# Nanobody designs against translation initiation factor SUI1

Target, SUI1 from Pleistophoridae: MSHELTPMDNEKQIHVRIQQIYGKKKVTTITGIEDEMITDILKELRRKLSCGGNLSKDKKVVQLQGDYSFSIGDVLGRMLGDVKIVVHGKK

Starting nanobody (numbered sequentially along the chain): DVQLQASGGGSVQAGGSLRLSCVASQNIDSFVILGWYRQVPGSQRERVALIVSESIVYAGSVEGRFTISRDNAKNSIYLQMNNLKPEDSAVYYCRAVSDDAYWGQGTQVTVSS

Predicted structure:
Amino acid sequence: MSHELTPMDNEKQIHVRIQQIYGKKKVTTITGIEDEMITDILKELRRKLSCGGNLSKDKKVVQLQGDYSFSIGDVLGRMLGDVKIVVHGKK
Amino acid sequence: DVQLQASGGGSVQAGGSLRLSCVASQNIDSFVILGWYRQVPGSQRERVALIVSESIVYAGSVEGRFTISRDNAKNSIYLQMNNLKPEDSAVYYCRAVSDDAYWGQGTQVTVSS
């Protein structure tokens, strides 16, 4: 059930998920980045992490090649400042 | 290493305007992210306005009222704040990001009803 979400919390929350895809390859998906800056954020993430990545068709989701669950919080936090980042499914 | 000096805060009545300035100790051409943040005592610092490369994004609560801009010749970042409300009262901080992130010391904005 969708929990009530205030616009302020959704605006500040970035969600990160790690998924295993073909074979043992993993991808890191990031949602919650504003449409106005998501393309530029992807470019900077690829540069800082030296990784491949792309945007979803609707330009709402960043997908990075690899598992960045341990580093993505620091990287995004440094780039965006005091933003809430939720990493789902990590162990 | 990089120093950011924020200024322009003050006290105004609701509906008023202020313009904040932030001067960097070096060229701001090299920073990929420039921004203004604010903090009310006891709360987390929140994002107000960012310039990310060529893109600008605002917090929903200030969109349409605040305008971020930059002047590379003066190594400066600005925040024009119009139609101020009491809930805009906070310490405002500028921030600049390259390989590292740098904060200004803050400037107090107080909006009375």
């Amino acid at each position: 059930m969708s929990h009530e979400l205030t616009p302020m919390d959704n605006e500040k929350q970035i969600h990160v998920r790690i998924q295993q895809i073909y074979g043992k390859k993993k991808v890191t998906t990031i949602t919650g980045i504003e449409d106005e800056m998501i393309t530029d954020i992807l470019k900077e993430l690829r540069r800082k992490l030296s990784c491949g990545g792309n945007l979803s068709k609707d330009k709402k989701v960043v997908q990075l090649q690899g598992d960045y669950s341990f580093s993505i919080g620091d990287v995004l936090g440094r780039m965006l400042g005091d933003v809430k980042i939720v990493v789902h499914g990590k162990k | 290493d990089v120093q950011l000096q924020a200024s322009g805060g003050g006290s105004v009545q609701a509906g008023g305007s202020l313009r904040l300035s932030c001067v960097a100790s070096q060229n701001i051409d090299s920073f990929v992210i420039l921004g203004w943040y604010r903090q009310v005592p006891g709360s987390q610092r929140e994002r107000v306005a960012l310039i990310v490369s060529e893109s600008i994004v605002y917090a929903g609560s200030v969109e349409g009222r605040f305008t971020i801009s930059r002047d590379n010749a003066k190594n400066s970042i600005y925040l024009q704040m119009n139609n101020l409300k009491p809930e805009d009262s906070a310490v405002y901080y500028c921030r600049a990001v390259s390989d590292d992130a740098y904060w200004g010391q803050g400037t107090q904005v107080t909006v009375s009803s």

All structures were computer models, and effects on binding were predicted from them rather than measured.

Design 1. The first mutation, Arg95→Met in the binder's CDR3, replaced a residue that hydrogen-bonded to the backbone of target Arg78. It was predicted to weaken binding greatly, and the starting design remained the incumbent. No reliable pose emerged. Methionine keeps much of arginine's length but cannot donate a side-chain hydrogen bond, which probably cost the loop an anchor.

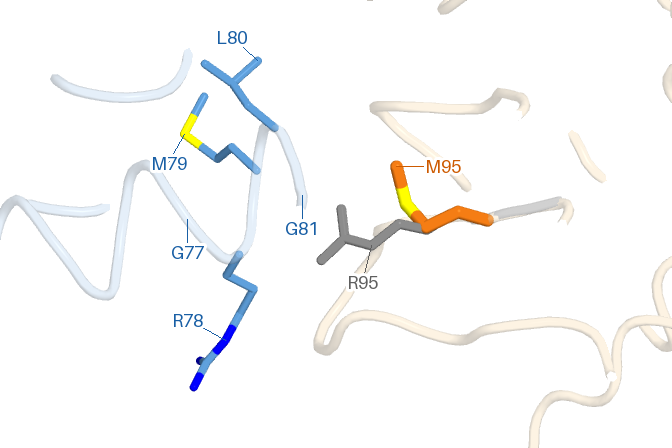
Arg95→Met, overlaid on the earlier pose beside target Arg78, Met79 and Leu80, with the old side chain gray, the new one orange and target residues blue. These views use one predicted model apiece and draw its polar contacts as dashes; the text counts only contacts that most of the models share.

Design 2. Val57→Ile enlarged a CDR2 side chain that rested against target Glu34 and Met37. Predicted binding weakened. The nanobody could not be placed with confidence, leaving it unclear why an extra methyl group mattered.

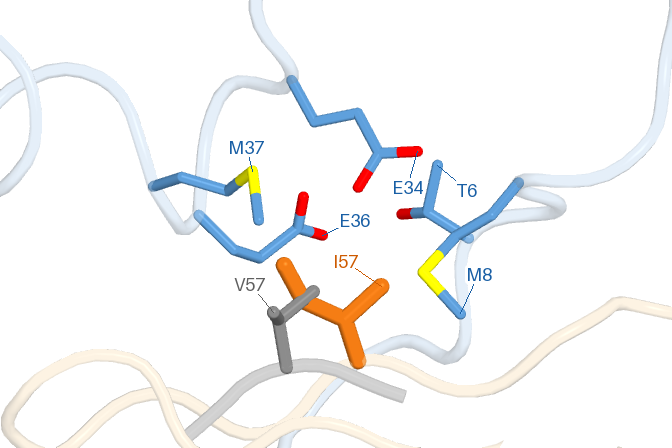
Val57→Ile near target Glu34, Glu36 and Met37.

Design 3. In CDR2, Ser53→Gly removed a small side chain lying against target Asp40. The predicted stability of the complex was essentially unchanged, and serine was retained. Glycine only grazed Asp40, suggesting that the serine contact had contributed little.

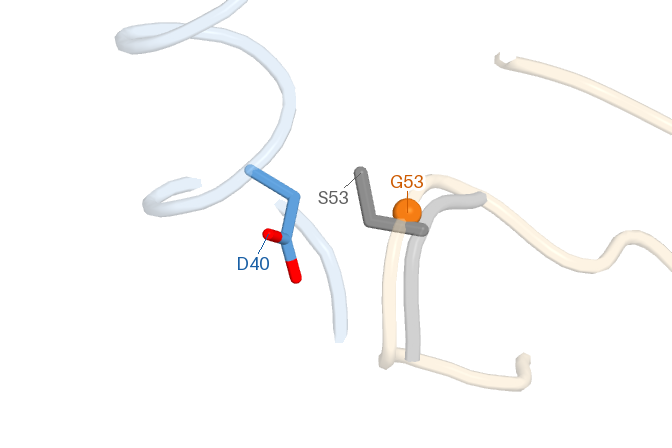
Ser53→Gly beside target Asp40.

Design 4. Ser55→Asn in CDR2 was paired with Arg95→Gly. The serine had hydrogen-bonded to target Asp40 and the Glu36 backbone, and the arginine to the target's Arg78 backbone. Together they were predicted to destabilize the complex severely. No dependable pose was found. Losing the arginine's hydrogen bond may have been enough, as in design 1, so the effect of asparagine remained unknown.

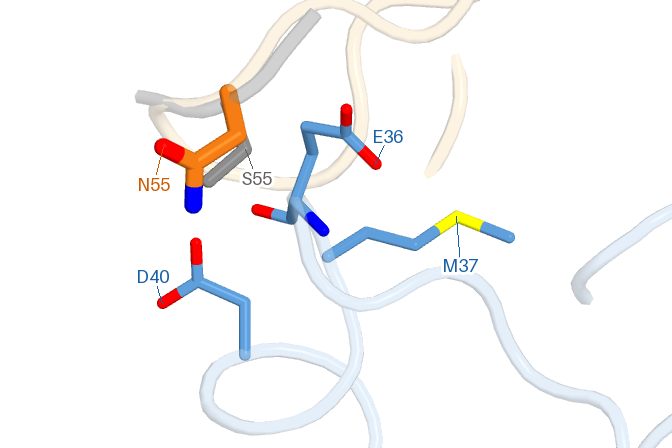
Ser55→Asn, overlaid on the earlier pose near target Glu36, Met37 and Asp40.

Design 5. Asp99→Met and Ala101→Thr altered CDR3, where the aspartate had brushed target Lys48 and Arg78, and the alanine Arg78 alone. Much weaker binding was predicted, with no settled placement. Removing a negative charge near these basic residues was a plausible cause, although the bulkier threonine could also have contributed.

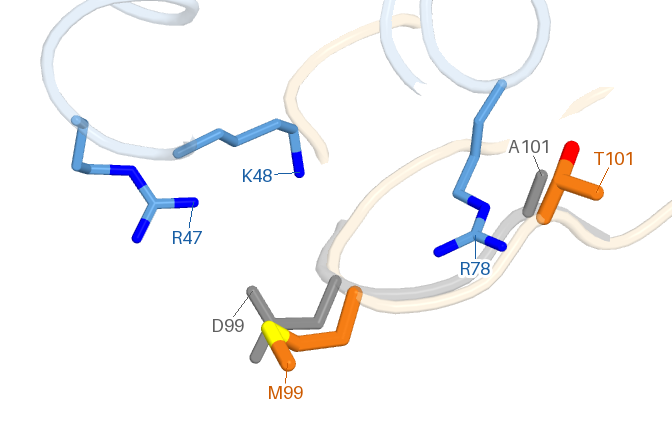
Asp99→Met and Ala101→Thr, overlaid on the earlier pose near target Arg47, Lys48 and Arg78.

Design 6. The same lightly contacting residues received Asp99→Gly and Ala101→Pro. This combination was predicted to destabilize the complex, and its pose was uncertain. The acidic group was again missing, but flexible glycine and rigid proline might also have reshaped the loop.

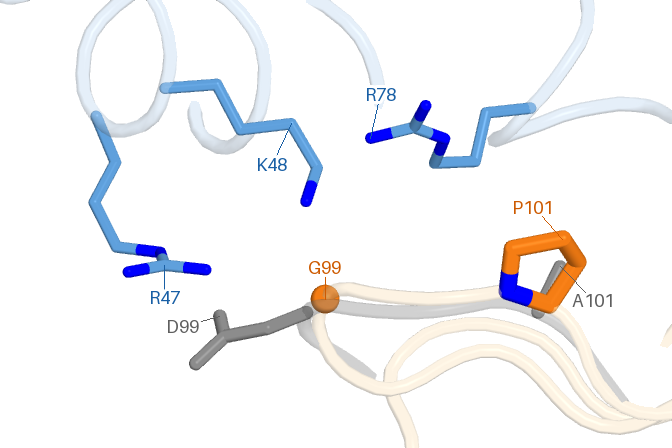
Asp99→Gly and Ala101→Pro, overlaid on the earlier pose near target Arg47, Lys48 and Arg78.

Design 7. Leu50→Ala shortened a CDR2 residue in glancing contact with target Met37 and Leu80. The mutation was predicted to weaken binding sharply, and no trustworthy pose resulted. Such light contacts hardly explained the loss; leucine may have shielded this nonpolar patch or supported neighboring binder residues.

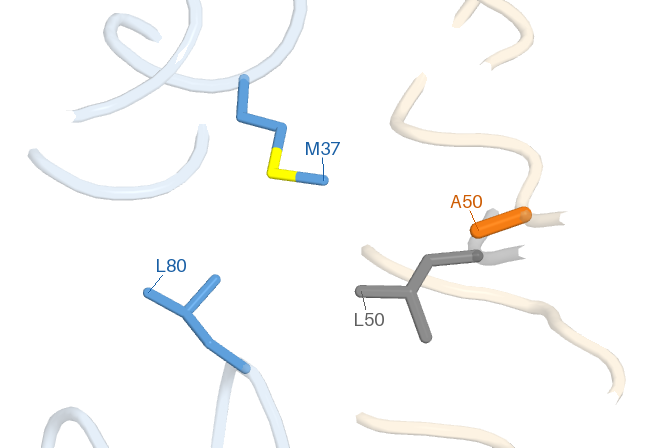
Leu50→Ala beside target Met37 and Leu80.

Design 8. Leu50→Gln put a polar side chain of similar size by the same two target residues. The complex was predicted to be strongly destabilized, again without a clear pose. Taken with the alanine result, this suggested that the position needed both bulk and hydrophobic character.

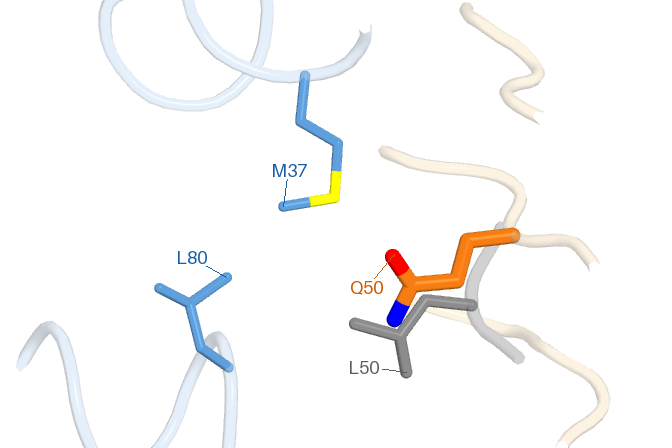
Leu50→Gln beside target Met37 and Leu80.

Design 9. Ala59→Ser changed a CDR2 residue with no persistent target contact, while Arg95→Gln replaced the hydrogen-bond donor to the target's Arg78 backbone. Predicted binding weakened greatly, and the binding geometry was unresolved. Glutamine can donate hydrogen bonds but may have lacked the necessary reach or charge. A contribution from serine could not be excluded.

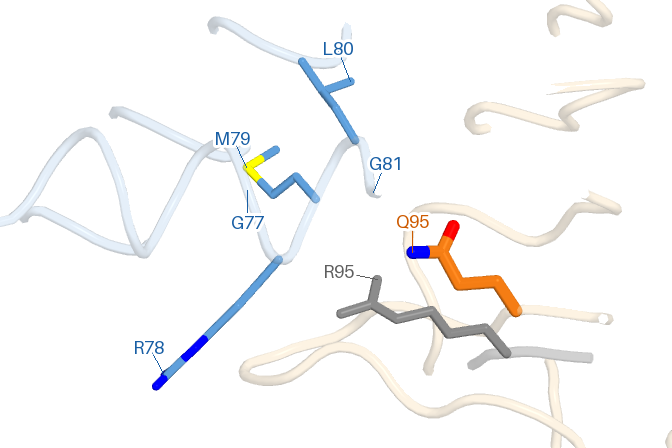
Arg95→Gln near target Arg78, Met79 and Leu80.

Design 10. Tyr58→His exchanged another CDR2 residue that made no lasting contact with the target. It was predicted to leave binding about the same and was not carried forward. Histidine also made no steady contact. Elsewhere, target Asp82 lost its packing and salt bridge with binder Arg45, but lay against binder Tyr37 and Arg47 and hydrogen-bonded to the latter's backbone. These changes may have offset each other.

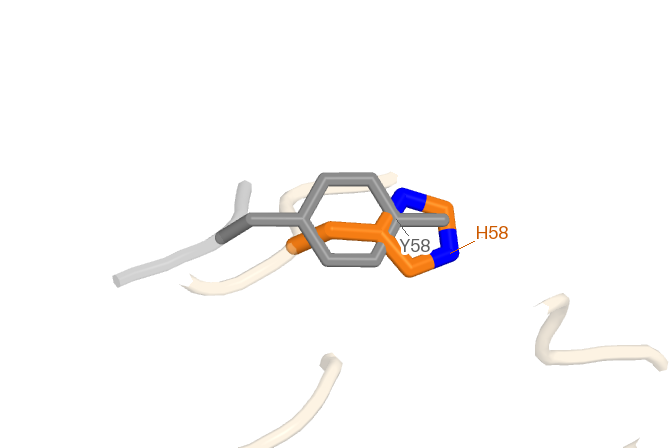
Tyr58→His, with no target residue close enough to be drawn.

Design 11. Ser98→Gly and Asp99→Thr changed adjacent CDR3 residues. The serine's backbone had hydrogen-bonded to target Lys48, and the aspartate had skimmed target Lys48 and Arg78. A large destabilization was predicted, and no reliable pose was obtained. Glycine retains the backbone groups needed for that bond, so added flexibility or the lost negative charge seemed likelier causes.

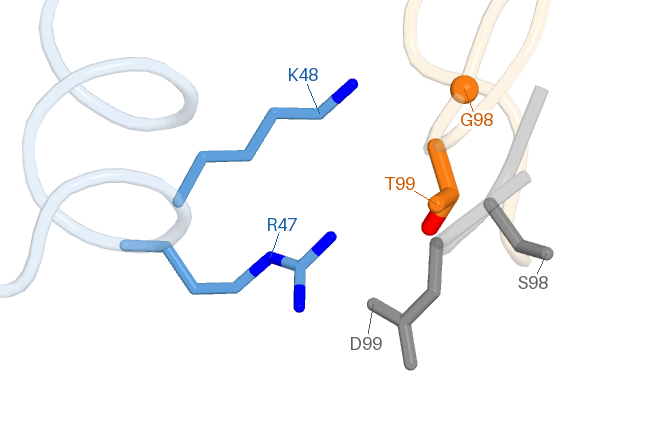
Ser98→Gly and Asp99→Thr near target Arg47 and Lys48.

Design 12. Ser53→His and Val57→Phe introduced rings where serine had met target Asp40 and valine had met target Glu34 and Met37. The pair was predicted to weaken binding. Histidine only brushed target Asp40, Lys43 and Glu44, while phenylalanine lay against target Glu36 and Met37. Binder Arg47 gained packing with target Val83, but binder Val52 lost its contact with Met37. The larger rings may have displaced CDR2, though neither was tested alone.

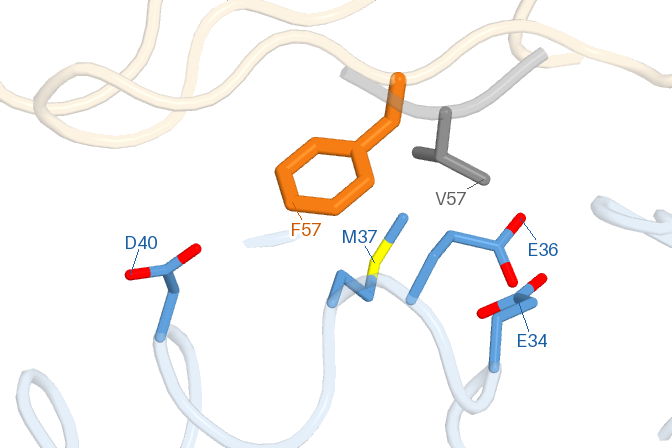
Val57→Phe among target Glu34, Glu36, Met37 and Asp40.

Design 13. Ser53→Asp, at the contact with target Asp40, was combined with Ala101→Gly, at the faint contact with target Arg78. They were predicted to destabilize the complex markedly, and the placement was indeterminate. Repulsion between the new aspartate and Asp40 was a reasonable explanation, possibly compounded by a looser CDR3.

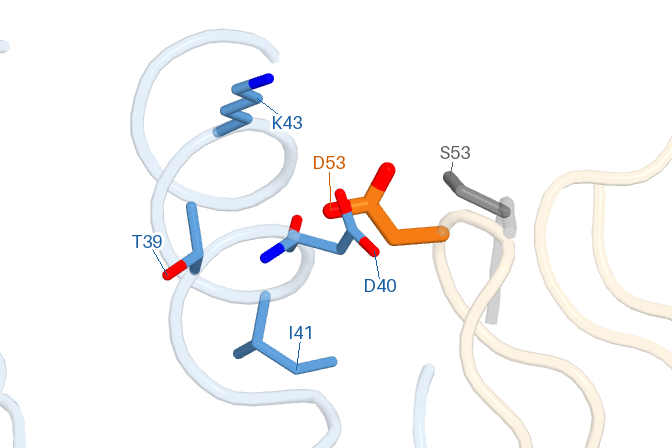
Ser53→Asp, overlaid on the earlier pose near target Asp40, Ile41 and Lys43.

Design 14. Ile33→Val trimmed a CDR1 residue resting on target Met79, and Ser98→Asp added a charge where the binder's backbone hydrogen-bonded to target Lys48. This design was predicted to strengthen binding and became the incumbent, carrying both mutations forward. Both contacts persisted. Binder Ser55 gained a backbone hydrogen bond to target Asp40, while binder Arg45 lost its packing and salt bridge with target Asp82. Valine may have allowed a closer fit, or aspartate may have complemented the basic patch around Lys48; their effects were not separated.

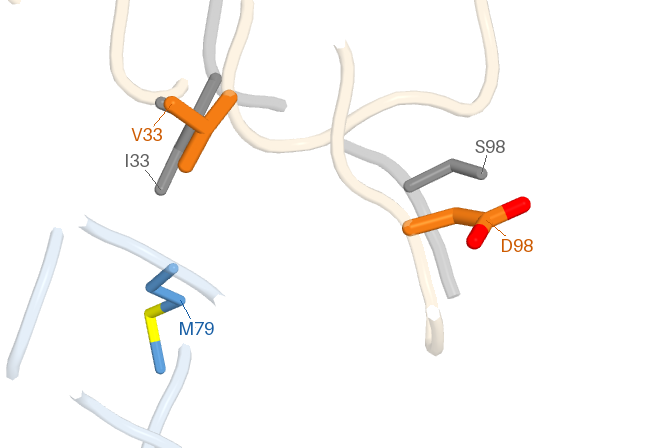
Ile33→Val and Ser98→Asp, shown with target Met79.

Design 15. Ser53→Val and Asp99→Tyr came next. In the new incumbent, the serine lay against target Asp40 and the aspartate formed a salt bridge with target Lys48. The mutations were predicted to weaken binding severely, and gave no convincing pose. Loss of the salt bridge was a likely contributor, consistent with the earlier Asp99 replacements, although valine may also have suited its polar surroundings poorly.

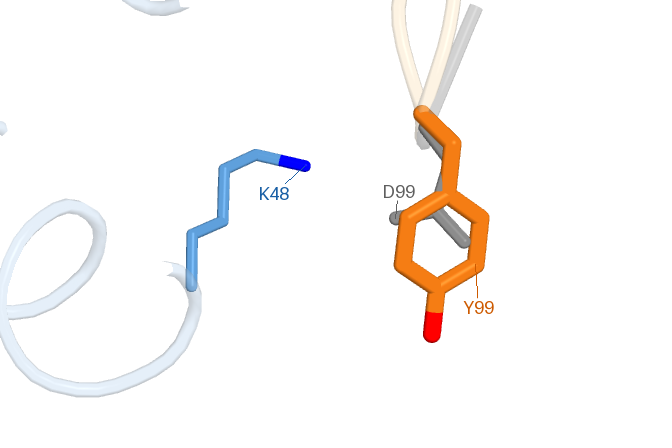
Asp99→Tyr, overlaid on the earlier pose beside target Lys48.

Design 16. Glu54→Lys reversed the charge of a CDR2 residue that only just reached target Asp40. No appreciable change in stability was predicted, so the incumbent stood. Lysine made an equally marginal contact, suggesting that side-chain charge mattered little here.

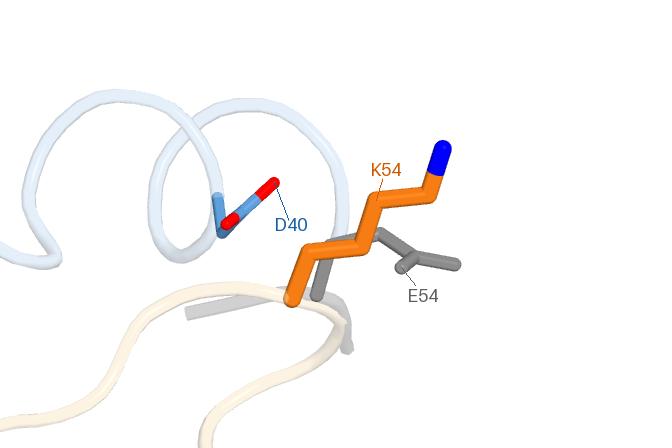
Glu54→Lys beside target Asp40.

Design 17. Val33→Trp enlarged the residue resting on target Met79, and Glu54→Asn neutralized the one grazing target Asp40. Binding was predicted to be far weaker, with no well-defined pose. Because position 54 had tolerated a charge reversal, crowding by tryptophan was the more likely cause, though it was not isolated.

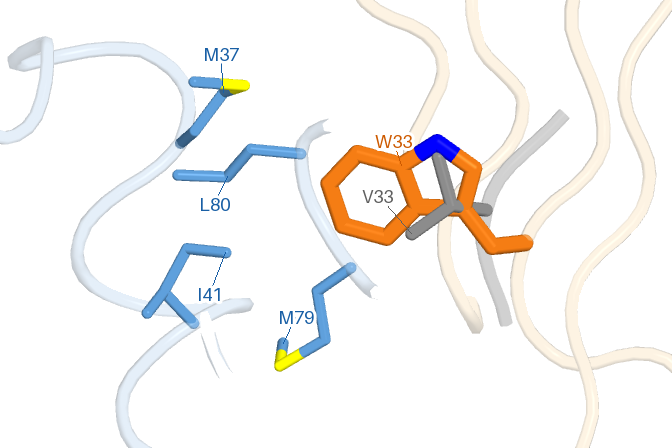
Val33→Trp near target Met37, Ile41, Met79 and Leu80.

Design 18. Ser53→Lys placed a long, basic side chain where serine had touched target Asp40. The mutation was predicted to stabilize the complex and was kept. Lysine maintained the packing against Asp40 and formed a salt bridge with target Glu44, while the backbone of binder Glu54 gained a hydrogen bond to Asp40. Its reach and positive charge probably suited this acidic helix face, a combination that glycine, histidine, aspartate and valine had not offered.

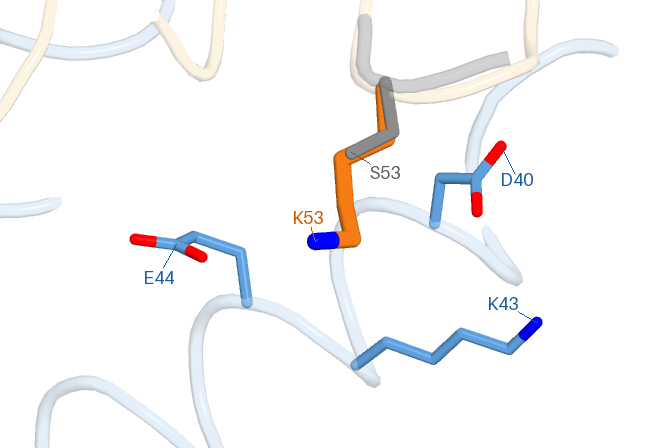
Ser53→Lys near target Asp40, Lys43 and Glu44.

Design 18 was the best overall, carrying Ile33→Val, Ser53→Lys and Ser98→Asp. It was predicted to bind much more strongly than the starting nanobody, although confidence in its modelled interface was only moderate.

Final sequence: DVQLQASGGGSVQAGGSLRLSCVASQNIDSFVVLGWYRQVPGSQRERVALIVKESIVYAGSVEGRFTISRDNAKNSIYLQMNNLKPEDSAVYYCRAVDDDAYWGQGTQVTVSS

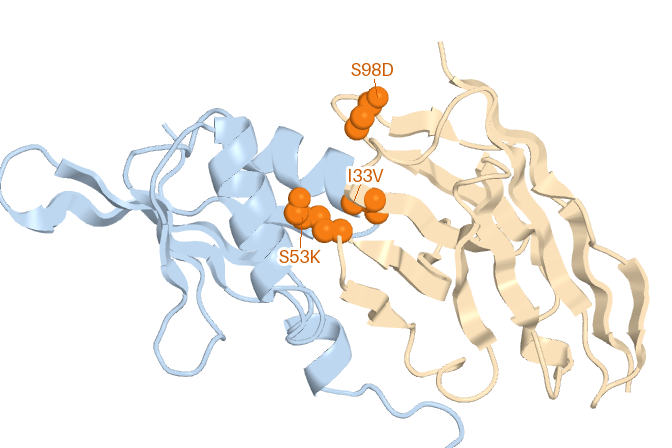
The whole final complex, with the target pale blue, the binder pale orange and side chains that differ from the start as orange spheres.

The predictions favored a binder that matched the target's charged patches and covered its nonpolar residues. On the acidic side, binder Lys53 paired with target Glu44, binder Ser55 hydrogen-bonded to target Asp40 and the Glu36 backbone, and the binder's framework Arg47 formed salt bridges with target Glu34 and Asp82. On the basic side, an acidic CDR3 appeared suitable, with binder Asp99 pairing with target Arg47 and Lys48. Binder Arg95 supplied a long hydrogen-bond donor to the target backbone at Arg78 and Met79, and binder Tyr37 bonded to it at Leu80. For packing, the models favored compact valines at binder positions 33, 52 and 57, which between them covered target Met37, Ile41 and Met79, with a hydrophobic leucine at binder position 50.

The predictions argued against replacing binder Arg95, making Leu50 small or polar, or enlarging Val57. On the less direct evidence of paired mutations, they also disfavored removing the charge at binder position 99, placing an acid at 53 or putting a bulky ring at 33.